Mutations in a minibinder against a DUF3168 domain-containing protein

Target sequence: MFEIKDNYLAAGDALTQLLEPLVMSQKLKKVYQANELSEVDERSQITPAAHVLYMGDMLADTAQGGNTSQIKQTWLVVLACRLSIHEGQAGELLVSLLNAIVGKFIAVDGQMLGPFVRVNSPIKPRFTKSHGYYPVAVSVQLRFKTS

Starting binder sequence: SPVRAMRRAFLKAFRYLRNMARLLLGIDDDDDDDDDDDDDDHHHRRHRDAYALLFRIYSSLMRSYYIFAQANGLDDDDEFFAALRQ

In silico complex, binder last:
Amino acid sequence: MFEIKDNYLAAGDALTQLLEPLVMSQKLKKVYQANELSEVDERSQITPAAHVLYMGDMLADTAQGGNTSQIKQTWLVVLACRLSIHEGQAGELLVSLLNAIVGKFIAVDGQMLGPFVRVNSPIKPRFTKSHGYYPVAVSVQLRFKTS
Amino acid sequence: SPVRAMRRAFLKAFRYLRNMARLLLGIDDDDDDDDDDDDDDHHHRRHRDAYALLFRIYSSLMRSYYIFAQANGLDDDDEFFAALRQ
């Protein structure tokens, strides 16, 4: 189980790395994270894109009354497509995205982080005038040691 | 300072999620002057449901920050909130 040291949000970097092959194969043009954007502007958004969003955590099973907690983080990965261009492709892109992240592990700082488990998304697909957004929620179990 | 860097990362992550959630829930694309007069209860109900979900998301993020802050001896939640509102 991955142990958080000084980066509580390391799983976001992990998801970005898991999605990178989709960028290299040109299925996605961009993977967005908070460290790149503080705000989403639909007019300037590069699509197809995946947005990696931290949704919070909960204590998993509190096994140790000490300074170590097992936590379960939830992350939202949102496929963004422009409707005028990608309307017929969103289903295949969503399958590619799910295959890239669900059940996957990746090495972060010398530790294997994962697996990412699909969970129910609290947010439904949304269509604006110009874009479709397809949220997927995943969870990951981590260990966090308090001092 | 790794602790201050992590606080900034939480602020960026929360702002990003808040702005994305507003887009995904349609909160900021309602001009309040929509002319569906027969749907006043439905319009009010949709806004209330969207804000309730946003509040639950916000509460979950705040819990995550509190766990991190407590572990690192940070007790200045008002400073974090003030930075987040900007």
């Amino acid at each position: 189980m991955f142990e958080i040291k000084d980066n509580y949000l390391a799983a976001g970097d992990a998801l970005t790395q898991l999605l990178e092959p989709l960028v290299m194969s040109q299925k996605l043009k961009k993977v967005y994270q908070a460290n790149e954007l503080s705000e989403v502007d639909e007019r300037s958004q590069i699509t197809p894109a995946a947005h990696v969003l931290y949704m919070g955590d909960m204590l998993a099973d509190t096994a140790q009354g000490g300074n170590t907690s097992q936590i379960k983080q939830t992350w939202l990965v949102v496929l963004a497509c422009r409707l005028s261009i990608h309307e017929g492709q969103a289903g295949e892109l969503l399958v590619s995205l799910l295959n890239a992240i669900v059940g996957k592990f990746i090495a972060v700082d010398g530790q294997m982080l994962g697996p990412f488990v699909r969970v129910n998304s609290p947010i439904k697909p949304r269509f604006t005038k110009s874009h479709g957004y397809y949220p997927v929620a995943v969870s990951v179990q981590l260990r966090f040691k308090t001092s | 300072s790794p602790v201050r860097a992590m606080r900034r990362a939480f602020l960026k992550a929360f702002r990003y999620l808040r702005n994305m959630a507003r887009l995904l829930l349609g909160i900021d694309d309602d001009d309040d002057d929509d002319d569906d007069d027969d749907d006043d209860d439905h319009h009010h109900r949709r806004h209330r449901d969207a804000y309730a979900l946003l509040f639950r998301i916000y509460s979950s993020l705040m819990r995550s920050y509190y766990i991190f802050a407590q572990a690192n001896g940070l007790d200045d939640d008002d400073e974090f909130f003030a930075a987040l509102r900007q």

All structures and outcomes here are computed by a model, and none has been tested experimentally.

1. The first variant carries Y16M, G26D and R63Y, and the model finds it far less likely to bind than the starting design. No reliable complex emerges. Binder Y16, in helix 1, lies against target Q33, A34, L37, V40 and L53 and hydrogen-bonds to H51. The other two positions only graze the target, so losing this ring and its hydroxyl is the likeliest cause.

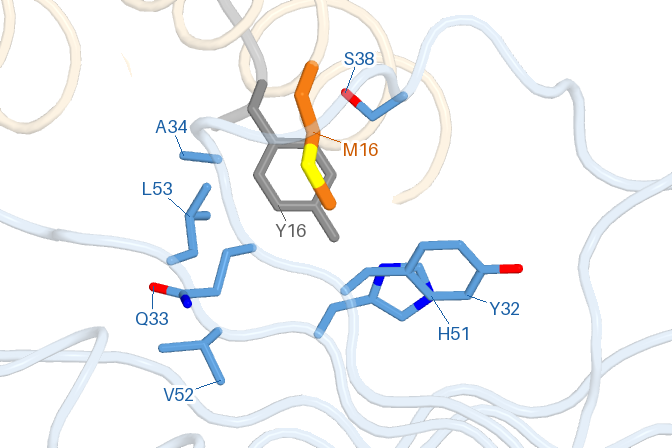
Y16M near target Q33, A34, H51 and L53, with the old side chain gray, the new one orange and target residues blue. These views use one predicted model apiece and draw its polar contacts as dashes; the text follows the consensus of the predictions, so the two can differ.

2. K12R, L23R and L61T also make predicted binding far less likely, leaving no dependable pose. Binder L23 rests against target E42 and Y133, and binder L61 covers target Y54 and M55. Replacing either leucine with a polar residue plausibly spoils this packing.

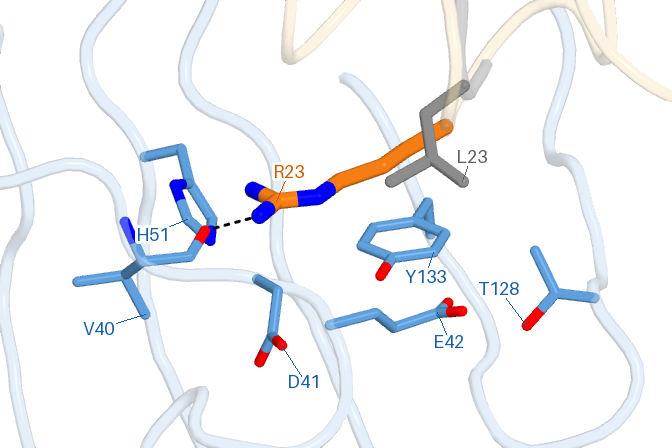
L23R beside target V40, E42 and Y133.

3. With M6Q alone, the binder is more likely to bind, by the model. The methionine, early in helix 1, leans on the target loop N7 to L9. Glutamine hydrogen-bonds to the backbone of target D6 and Y8, suggesting that this loop suits an amide better than a nonpolar chain. This variant becomes the current lead.

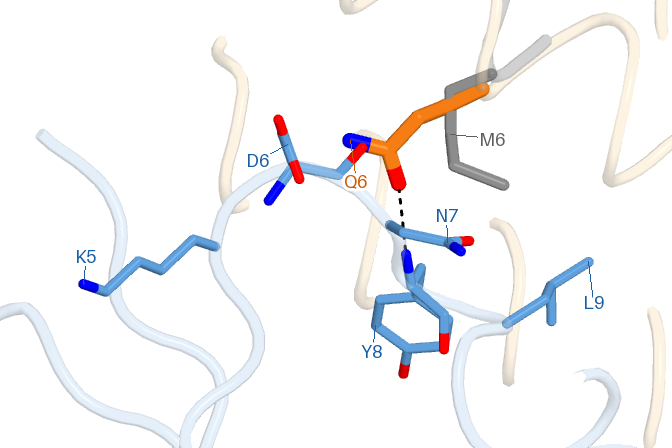
M6Q and the target loop from K5 to L9.

4. Combining L25F, I57R and I67R sharply lowers the modelled chance of binding, and the binder cannot be placed with confidence. Binder L25 and I67 only brush the target, whereas I57, in helix 3, sits against target M55. Charge at that nonpolar contact is a plausible culprit.

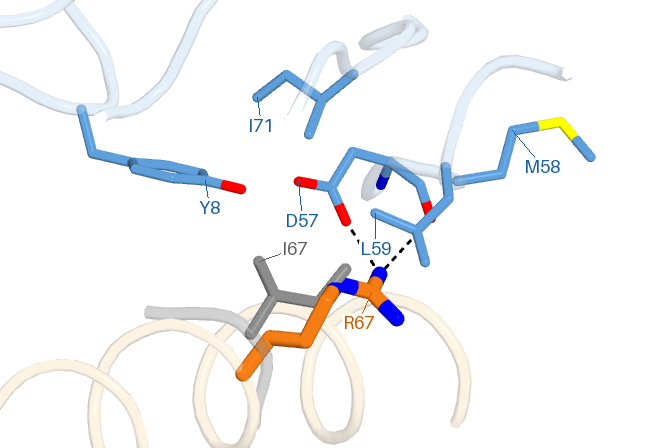
I67R near target Y8, D57 and L59.

5. The helix 3 mutations S60I, S64T and A71G yield a variant far less likely to bind in the model, with no trustworthy pose. Binder S60 and S64 hydrogen-bond along the target strand from Y54 to D57, and binder A71 meets target F144 and T146. Isoleucine removes a hydroxyl, threonine may crowd the strand, and glycine gives up a methyl group.

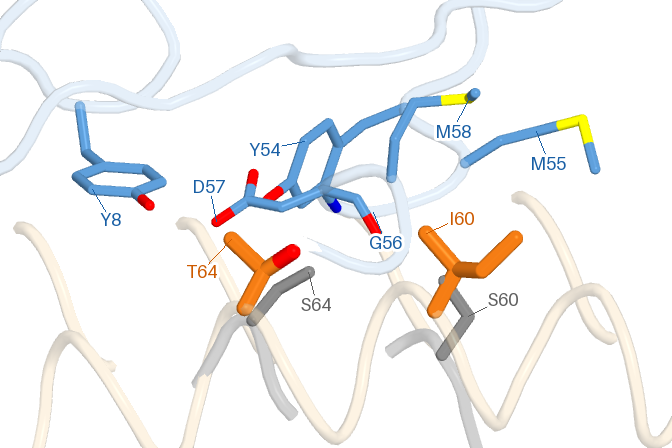
S64T and S60I laid onto the earlier design's pose, beside target Y54 to M58.

6. L17R by itself makes binding far less likely, according to the model. The leucine, in helix 1, nestles against target L53 and M55, and with arginine no convincing complex forms. This hydrophobic strand surface probably cannot accommodate a long, charged side chain.

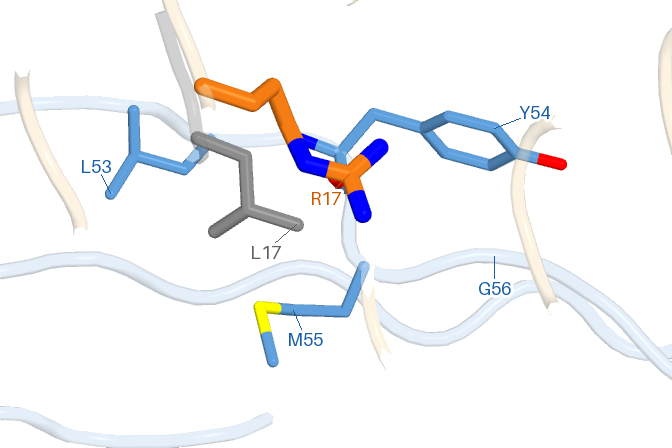
L17R facing target L53 to G56.

7. L53F, I67R and A71S leave the binder about as likely to bind as the current lead, by the model, and are not kept. Binder F53 extends the leucine's contact with target P122 to I123, R67 forms a salt bridge with target D57, and S71 keeps the alanine's partners. The new contacts bring no net gain, but they suggest that I67R was not the main problem in variant 4.

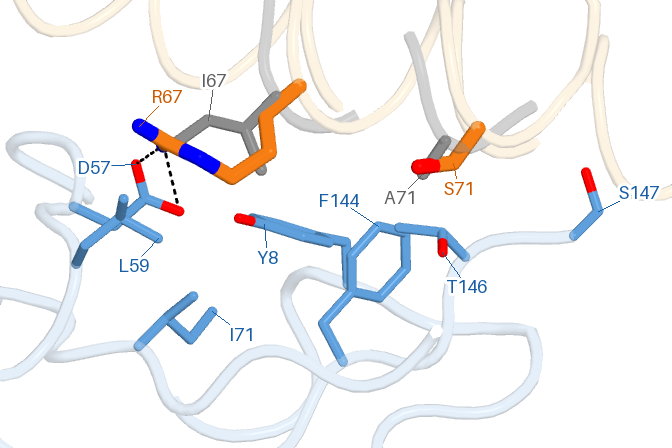
I67R and A71S near target D57, F144 and T146.

8. For K12R, L17K and D29Y, the predicted likelihood of binding falls steeply, and no pose is credible. Binder D29, in helix 2, can no longer form its salt bridge with target R126. Lysine at binder position 17 also puts charge against target L53 and M55, which may be enough, judging by variant 6.

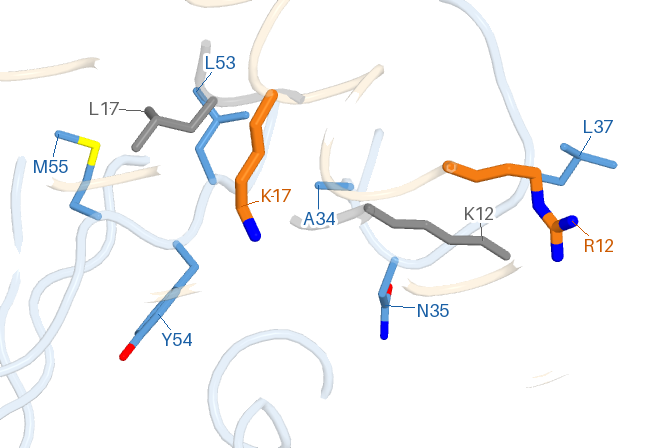
L17K and K12R near target A34, N35, L53 and M55.

9. The model rates a variant with N19S, L53F and I67R more likely to bind, and it becomes the current lead. Binder F53 again spans target P122 and I123, while R67 pairs with target D57 and lies along L59. Binder S19 hydrogen-bonds to the backbone of target V40, where asparagine reached that of S38. Comparison with variant 7 points to the shorter side chain at 19, the retained A71, or both.

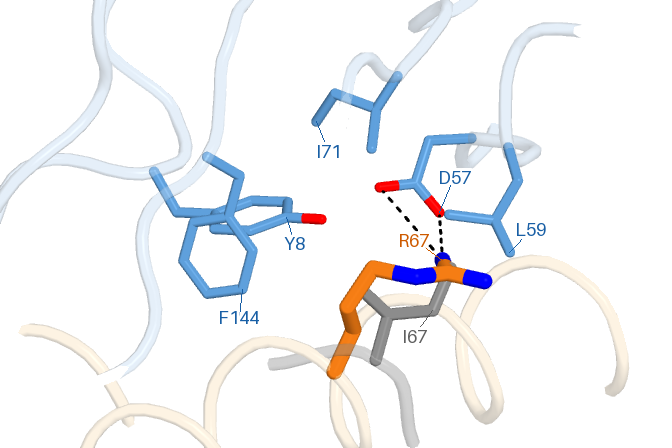
I67R with target D57, L59 and F144.

10. M20I, L25I and F68L leave the binder much less likely to bind in the prediction. Binder M20 reaches target V40, H51, L53 and V78, but the shorter, branched isoleucine misses V78. Binder position 68 trades target Y8 for F144, while position 25 stays marginal. Poorer hydrophobic filling at 20 or 68 may explain the decline.

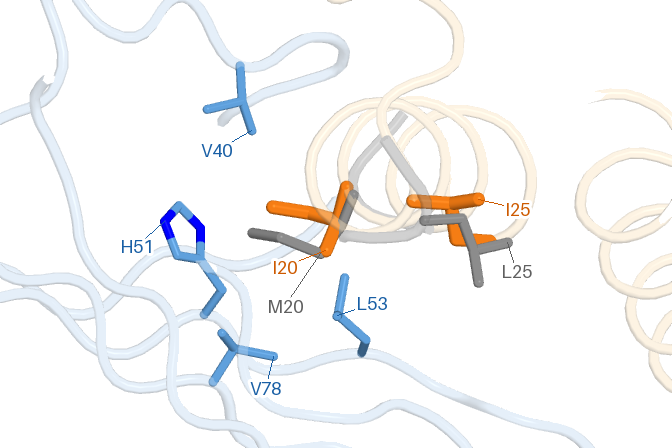
M20I and L25I, with target V40, H51, L53 and V78.

11. Modelled binding becomes far less likely with S19E, G26D and D30N. Binder E19 loses the serine's hydrogen bond to target V40 and brings negative charge near target E39, which may repel it. A new salt bridge from binder loop residue D26 to target R126 does not rescue the variant, and position 30 stays off the interface.

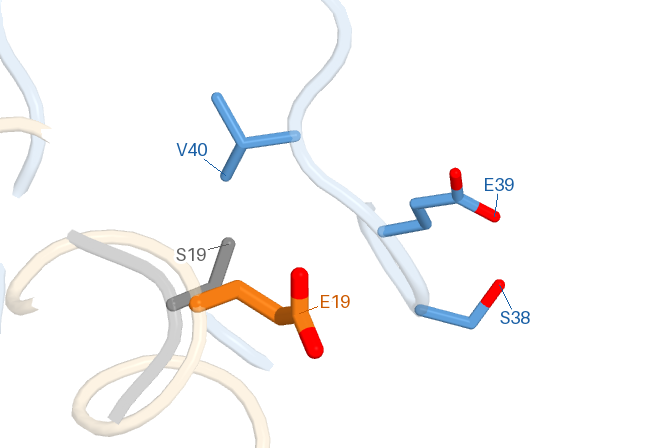
S19E beside target S38, E39 and V40.

12. A variant bearing F10L, R15E and Y16V is far less likely to bind, by the model, and has no reliable pose. Binder F10 contacts target Y8 and L9, and R15 merely skims target S38. Valine can neither cover the broad surface under binder Y16 nor hydrogen-bond to target H51, making it the chief suspect.

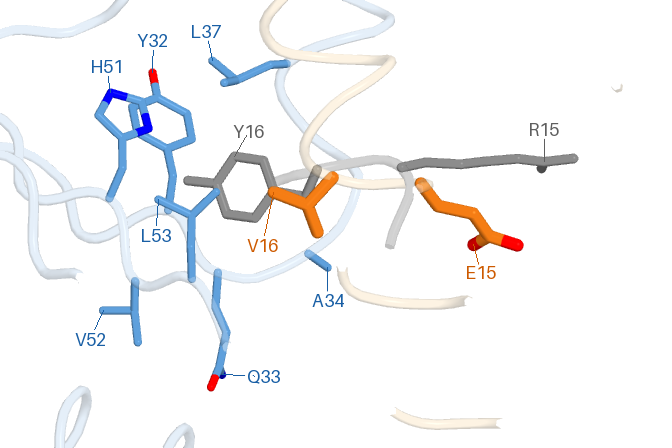
Y16V and R15E near target Y32, Q33, A34, L37 and H51.

13. K12R, F55E and N72H make predicted binding more likely, and all pass into the current lead. Binder H72, in helix 3, hydrogen-bonds to the backbone of target K5 and touches D6, where asparagine had no lasting contact. Nearby, binder Q6 shifts a backbone hydrogen bond from target Y8 to L9. Binder R12 retains the lysine's contact with target A34, and E55 stays clear of the target, so a better hold on the K5 to L9 loop is the likeliest explanation.

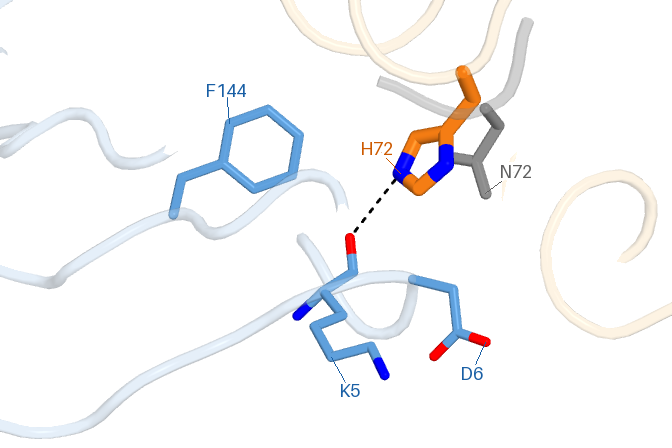
N72H near target K5, D6 and F144.

14. With Y16N, L61H and R67P, the model judges binding less likely. Binder N16 hydrogen-bonds to the backbone of target A34 and E36 but gives up the tyrosine's extensive packing. Binder P67 loses the salt bridge to target D57 and may distort helix 3. These losses apparently outweigh a new hydrogen bond from binder H61 to the backbone of target Y54.

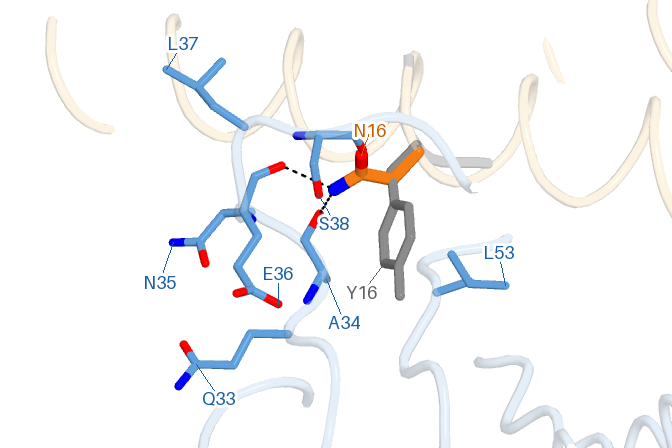
Y16N beside target Q33 to S38 and L53.

15. L24F, D30H and R67H bring a large drop in the computed likelihood of binding. Binder F24 keeps the leucine's partners, target I123 and Y133, and adds V78 and R126, while H30 stays out of contact. Binder H67 replaces the salt bridge to target D57 with a hydrogen bond, and binder Q6 loses its bond to target L9. The contacts do not readily explain so large a drop.

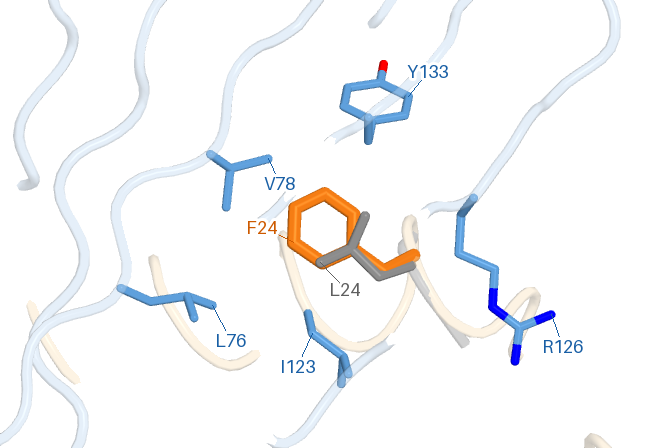
L24F among target V78, I123, R126 and Y133.

16. V3L, L24V and A71G give a variant that is less likely to bind, by the model. Binder V24 still meets target I123 and Y133, but L3 loses the valine's faint contact with target D6, and G71 only grazes target F144 and T146. Losing the alanine's methyl group may contribute, as in variant 5.

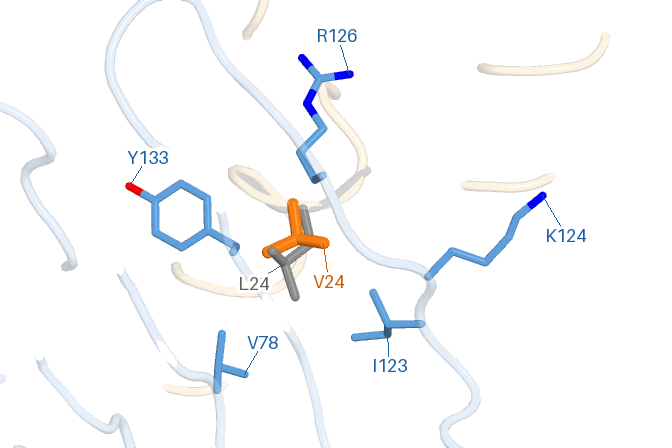
L24V near target I123, R126 and Y133.

The best design overall is variant 13, which the model finds far more likely to bind than the starting design, with a confidently predicted interface. It carries M6Q, K12R, N19S, L53F, F55E, I67R and N72H.

Final binder sequence: SPVRAQRRAFLRAFRYLRSMARLLLGIDDDDDDDDDDDDDDHHHRRHRDAYAFLERIYSSLMRSYYRFAQAHGLDDDDEFFAALRQ

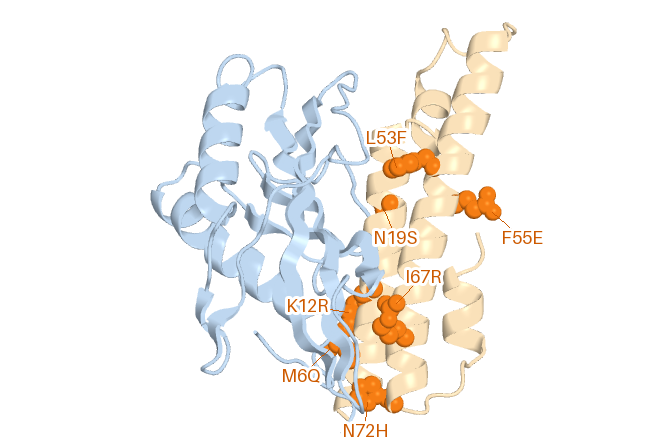
The final complex, with the target pale blue, the binder pale orange and side chains that differ from the start as orange spheres.

The predictions favor a hydrophobic core against the target's strands. Binder Y16 supplies a broad ring and a hydrogen bond to target H51, L17 covers target L53 and M55, and M20 reaches target V78. Binder L23, L24, F53, I57 and L61 extend this surface over target Y54, M55, P122, I123 and Y133, while A71 fits against target F144 and T146.

Around the core, the model favors polar groups that meet the target's backbone: binder Q6 and H72 at the K5 to L9 loop, a small S19 at target V40, and S60 at target M55. Binder S64 hydrogen-bonds to target Y54 and D57, and R67 offers D57 a complementary charge.

The clearest thing to avoid is positive charge at binder position 17. Less certainly, since these mutations come in combinations, the predictions disfavor replacing Y16, shortening M20, enlarging the serines at 19, 60 and 64, putting charge at 23 or 57, and placing glycine at 71.